# Designing a minibinder against a Microbacterium DUF7574 protein

The site on this DUF7574 domain-containing protein from Microbacterium is a largely helical surface where hydrophobic side chains lie among charged ones. A binder has to cover the former without stripping water from charges it cannot compensate. All structures and outcomes here are computed, and none has been tested experimentally.

Target sequence: MSYYDDDFSKIGIRMVAEADLTEPDYSFDLVGVWKHTDGSFYLGTDSGCSCPSPGEDYKNLDQFTGPLTRAQAIEEATSLWTAYGEYDPPAFAEFIETITKA

Starting 87-residue minibinder: SPKEILEKFLEKAKENSLLEAIVAVVKTLFKKPKFSPSIVIEILDHYEEIVEEKGEDAEEIAELIKEIKEILEEDPEELKEILKELQ

Predicted structure:
């Protein structure tokens, strides 16, 4: 169990999918989708270098985009992905498929 | 006809969570002023491959995905307009 998992379980969500929005290099841009214990979904982003400040900015649900239905989470993640330039379509397709199984 | 193909796809999507997700992705991509049909085709290529491994409806669903890709290759604006009309 990672440090991020501990922080997120305390506010009732677990990460179900994650994707790179840009090619990972010295920096990164990530989108994540979390599922709440009530069945709703939440979307969050993280950007920075290899060692971002883990978990500190994501301590409350109001720091995420949500609550969302599954379809809404997919729409929001897709909109964000296109805004970053449609990086790695096969990987993004897999990310979306993972959300359908959650 | 493209309209009939899309209608079948949307009907199937009511009972298949992956197809429902594909509709959500494609609808979002079509909202962009300058969407790329090739990006949509790449995503559909991945899903066609996955579907062929699964379930009783796998062959029918893969064929629908293939037919949607063919429409995108020939007349992506027609598909965009039909999807807008049916939603």
């Amino acid at each position: 169990m990672s440090y991020y998992d501990d922080d997120f379980s305390k506010i009732g969500i677990r990460m179900v999918a994650e994707a790179d929005l840009t090619e990972p290099d010295y920096s990164f841009d990530l989108v994540g989708v979390w599922k709440h214990t009530d069945g709703s979904f939440y979307l969050g982003t993280d950007s920075g270098c290899s060692c971002p400040s883990p978990g500190e900015d994501y301590k409350n649900l109001d720091q995420f985009t949500g609550p969302l239905t599954r379809a809404q989470a997919i729409e929001e993640a897709t909109s964000l992905w296109t805004a970053y330039g449609e990086y790695d379509p096969p990987a993004f397709a897999e990310f979306i498929e993972t959300i359908t199984k959650a | 006809s493209p309209k009939e193909i899309l209608e079948k796809f949307l009907e199937k999507a009511k009972e298949n969570s992956l197809l429902e997700a594909i509709v959500a992705v494609v609808k979002t991509l079509f909202k962009k002023p300058k969407f790329s049909p090739s990006i949509v085709i790449e995503i559909l290529d991945h899903y066609e491959e996955i579907v062929e491994e699964k379930g009783e409806d796998a062959e029918e669903i893969a064929e629908l995905i293939k037919e949607i890709k063919e429409i995108l290759e020939e007349d992506p604006e027609e598909l965009k307009e039909i999807l807008k009309e049916l939603q």

The binder's second helix lies against target I74, T78, W81 and I96, while its third runs from W81 past P89 and A93 to E97. Each mutant carries one binder substitution and is compared with the parent, the best design up to that point.

## A to F at position 21

Bearing this substitution, the binder is predicted to bind far less strongly. A21, in the second helix, only grazes target I74, I96 and T100, and with phenylalanine no reliable complex emerges. The gap is probably too small for a ring.

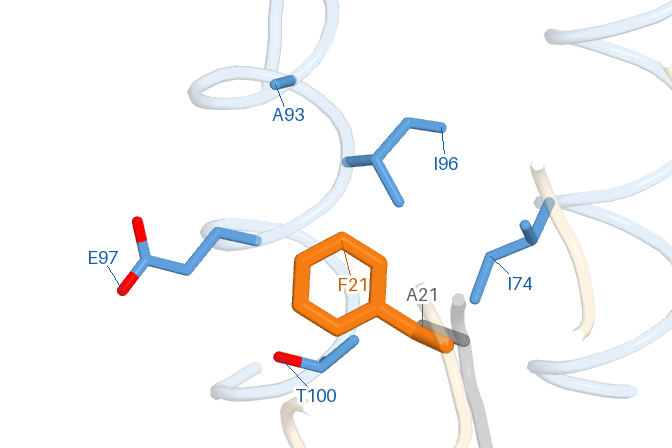
A to F at position 21 near target I74, I96 and T100, with the old side chain gray, the new one orange and target residues blue. Each close-up shows one of several predicted models, with close polar atoms joined by dashes; the text counts only contacts that most of the models share.

## V to P at position 25

One would expect this mutant to bind much more weakly than the parent. V25 rests against target I96, whereas the proline mutant finds no dependable placement. Proline lacks a backbone amide hydrogen and may distort the second helix.

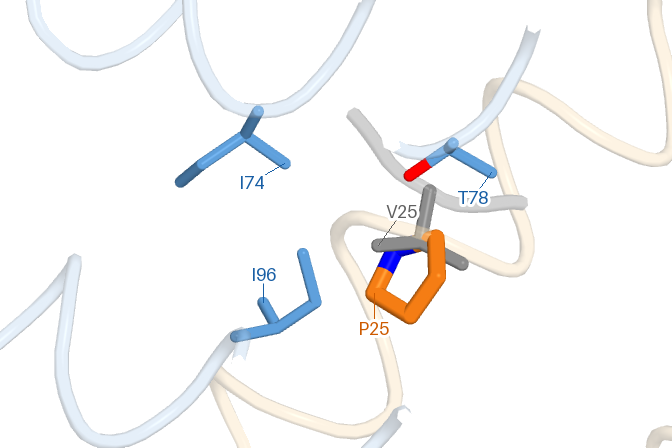
V to P at position 25, with target I74, T78 and I96.

## H to G at position 46

Introduced into the third helix, glycine sharply compromises predicted affinity. H46 lies against target A93 and E94, but glycine merely brushes P90 and A93. Binder I43 gains contact with target F92, while binder Y47 loses its hydrogen bond to the A93 backbone. Lost side-chain contact and a floppier helix could both contribute.

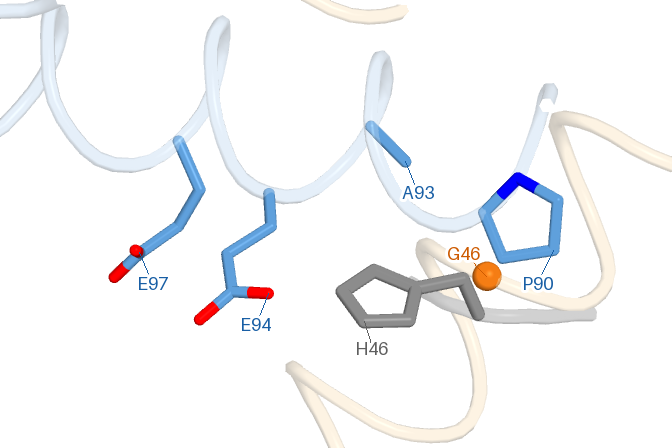
H to G at position 46, with target P90, A93 and E94.

## A to Q at position 21

Introducing glutamine greatly lowers predicted binding. Alanine's light contact with target I74, I96 and T100 again gives way to an uncertain complex. Since polar and aromatic replacements fare alike, size is the likely problem.

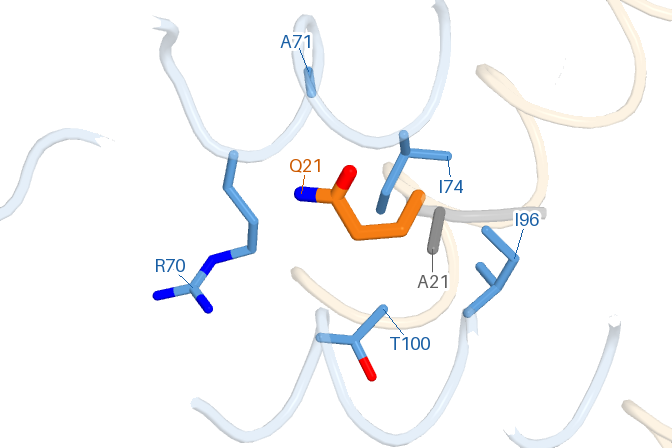
A to Q at position 21, with target I74, I96 and T100.

## H to F at position 46

Phenylalanine here marks a large predicted regression from the parent. It touches target A93 and E94 just as histidine does, so the contacts do not explain the drop. Histidine's polar ring may better suit these acidic surroundings.

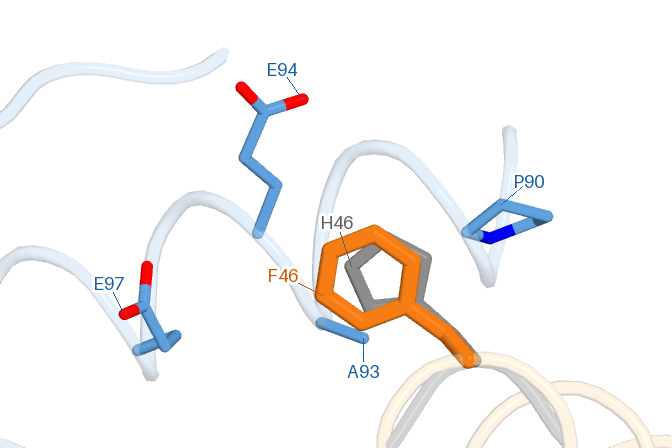
H to F at position 46, with target A93, E94 and E97.

## T to V at position 28

Valine yields a binder predicted to grip the target more firmly. This second-helix position keeps its contacts with target T78 and S79 and adds E75. Valine has nearly threonine's shape, with a methyl replacing the hydroxyl, so it probably costs less to bury. This mutant becomes the parent.

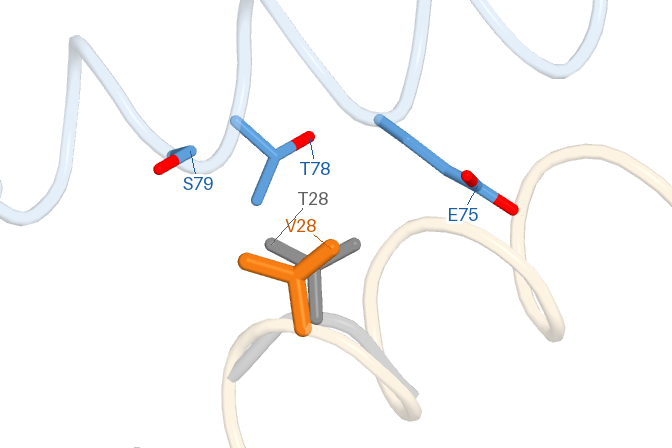
T to V at position 28, with target E75, T78 and S79.

## H to S at position 46

With serine, the binder is expected to bind less strongly than the new parent. The binder adopts a different pose, and position 46 leaves target A93 and E94 for A71. A small polar group apparently cannot stand in for histidine.

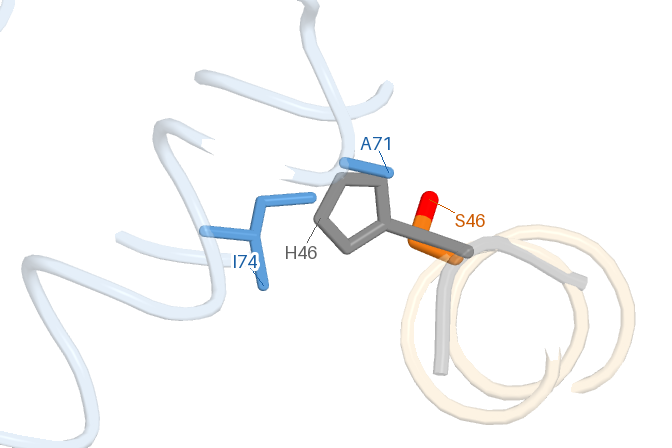
H to S at position 46 near target A71 and I74, with the old binder laid onto the new pose.

## A to M at position 24

This mutant should bind about as tightly as the parent, according to the predictions. Methionine keeps alanine's contact with target I74 and reaches E75. Binder L29 shifts from target T78 to T82, and binder I43 gains P89 and A93. The flexible chain seems to be accommodated without net benefit, and A24 stays.

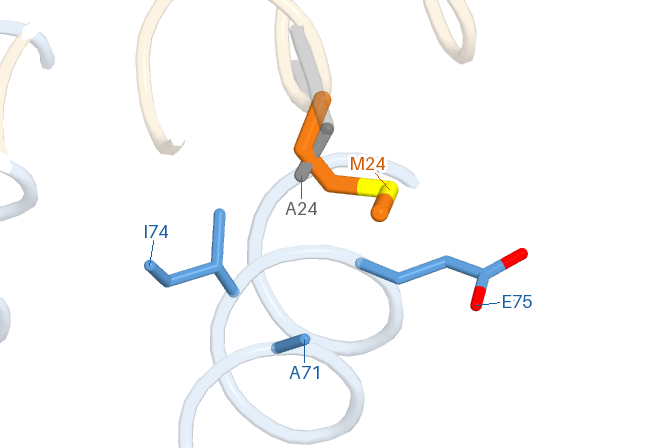
A to M at position 24, with target I74 and E75.

## I to Y at position 50

Placed in the third helix, tyrosine leaves predicted affinity roughly conserved. It retains isoleucine's contact with target E97 and also touches and hydrogen-bonds to K101. Binder H46 gains a hydrogen bond to E97, while binder L18 loses touch with it. Competition from water may make these bonds worth little, and I50 stays.

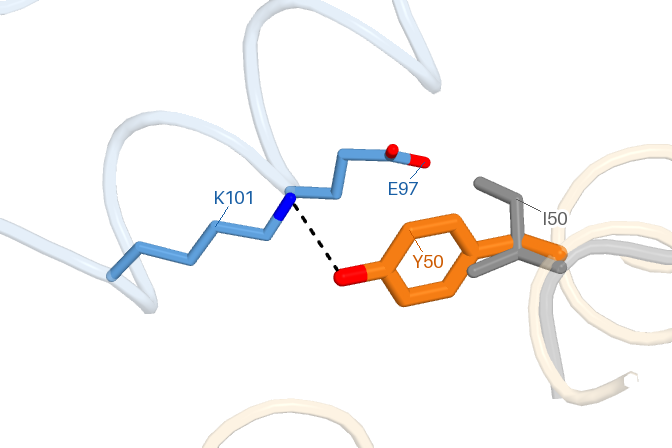
I to Y at position 50, with target E97 and K101.

## E to L at position 42

Introducing leucine leaves modelled binding essentially intact. Both side chains meet target P89 from the third helix, suggesting that this contact needs no particular charge. E42 is retained.

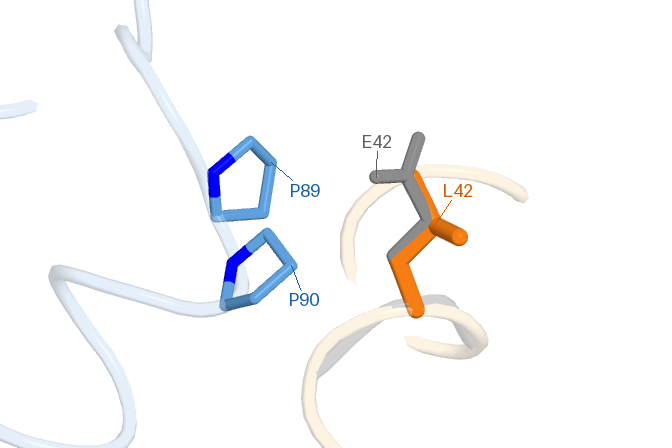
E to L at position 42, with target P89 and P90.

## L to F at position 18

The prediction for this second-helix substitution is a steep regression from the parent. Phenylalanine contacts target E97 as leucine does, leaving the loss unexplained.

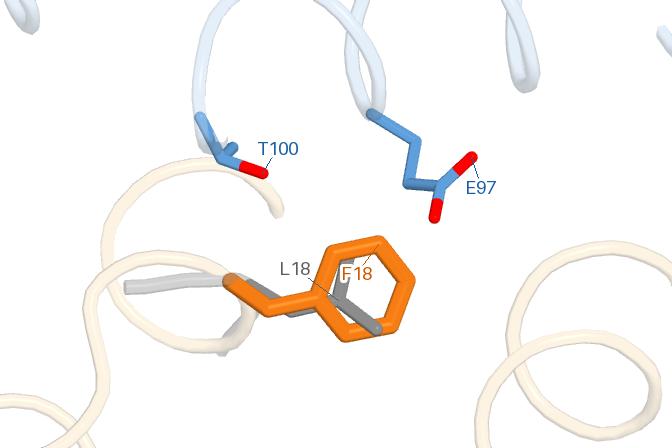
L to F at position 18, with target E97 and T100.

## Y to F at position 47

Removing this hydroxyl yields a binder with a firmer predicted grip. The third-helix ring still lies against target A93 and I96 but gives up its hydrogen bond to the A93 backbone. Binder I43 gains contact with target P89 and A93, and binder H46 with P89. Closer nonpolar packing plausibly outweighs a bond that may not have repaid the cost of burying the hydroxyl. This mutant, carrying V28 and F47, becomes the parent.

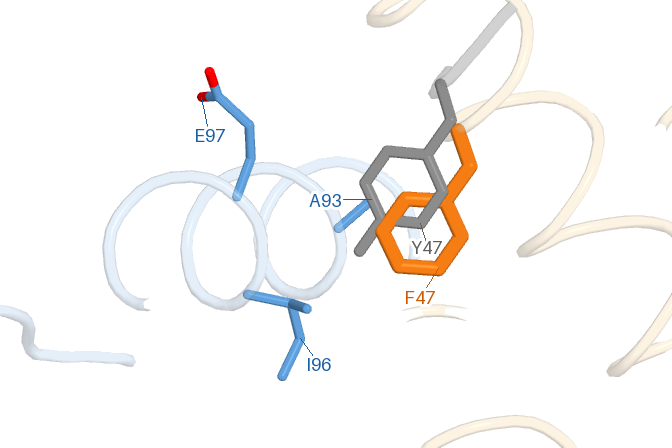
Y to F at position 47, with target A93, I96 and E97.

## E to K at position 42

Bearing lysine, the binder has about the same predicted binding strength. Glutamate's contact with target P89 disappears, and lysine settles on no other partner. The position appears to contribute little, and E42 stays.

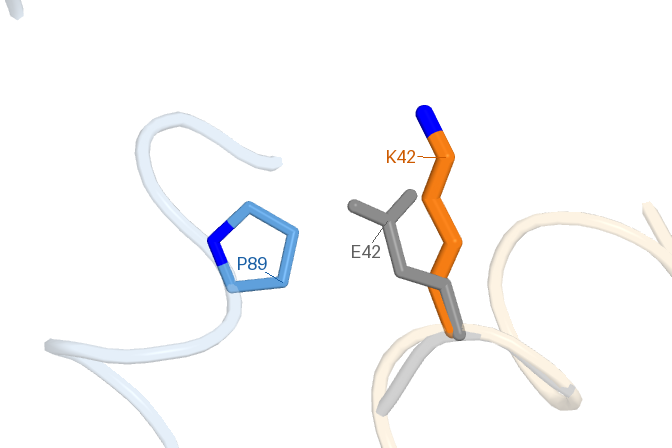
E to K at position 42, with target P89.

## L to F at position 18, alongside F47

On this parent, one would expect the mutant to bind about as tightly as before. Phenylalanine keeps leucine's contact with target E97 and adds T100. The same substitution was very costly alongside Y47, so its effect seems to depend on position 47, perhaps through how the helices settle together. L18 is retained.

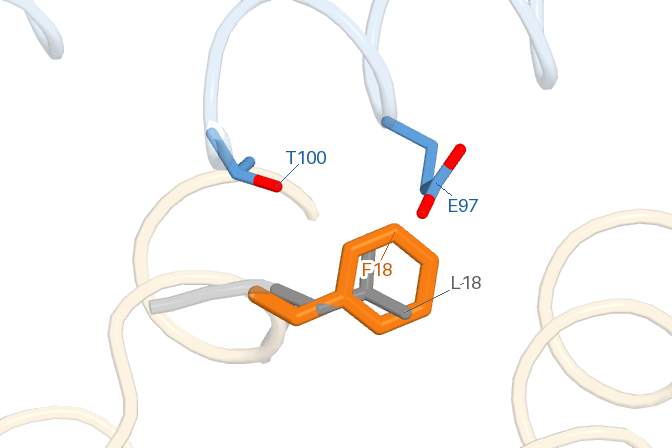
L to F at position 18 in the F47 parent, with target E97 and T100.

## K to R at position 54

Introduced into the third helix, arginine broadly conserves the computed affinity. Like the parent's lysine, it forms a salt bridge with target E97 while sitting near the positive K101. Attraction and repulsion both persist, which probably explains the tie, and K54 stays.

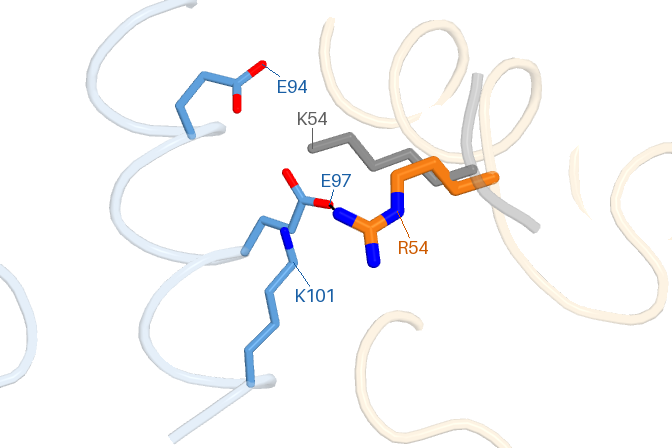
K to R at position 54, with target E97 and K101.

## V to L at position 28

Introducing leucine leaves predicted binding about where it was. It keeps valine's contacts with target E75 and T78 but loses S79. Binder A21 gains target I74, while binder L29, I39 and H46 lose T78, W81 and P89 respectively. The larger nonpolar group seems to fit with no net gain, so V28 stays.

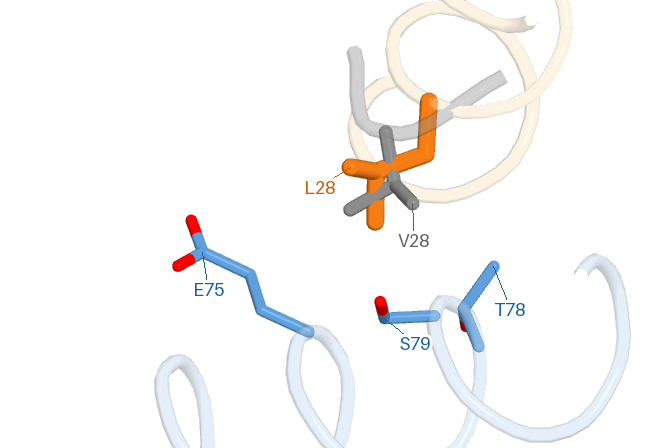
V to L at position 28, with target E75, T78 and S79.

## The resulting design

The best design combines T to V at position 28 with Y to F at position 47. It is predicted to bind better than the start, with a confidently modelled interface.

Final sequence: SPKEILEKFLEKAKENSLLEAIVAVVKVLFKKPKFSPSIVIEILDHFEEIVEEKGEDAEEIAELIKEIKEILEEDPEELKEILKELQ

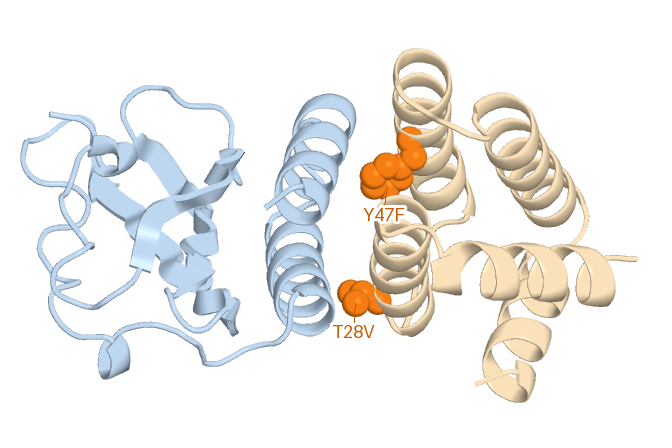
The final complex, with the target pale blue, the binder pale orange and the side chains that differ from the start as orange spheres.

## What this target wants from a binder

The predictions favor a close-fitting, mostly nonpolar face. From the second helix, binder A24, V25, V28 and L29 cover target I74, T78, W81 and I96. From the third, I39, I43, F47 and I50 cover the stretch from W81 through P89 and A93 to E97. Both predicted gains come from shedding a hydroxyl while keeping the shape: position 28 favors valine or leucine, and position 47 phenylalanine.

Position 21 appears to need a side chain as small as alanine, and position 46, beside target P89 and P90 in the final design, favors histidine over every replacement tried. Avoid proline at 25, and treat phenylalanine at 18 cautiously because its effect varies with the parent. Positions 24, 42, 50 and 54 tolerate the changes tried, but neither extra reach, altered charge nor added hydrogen bonds there improves predicted binding.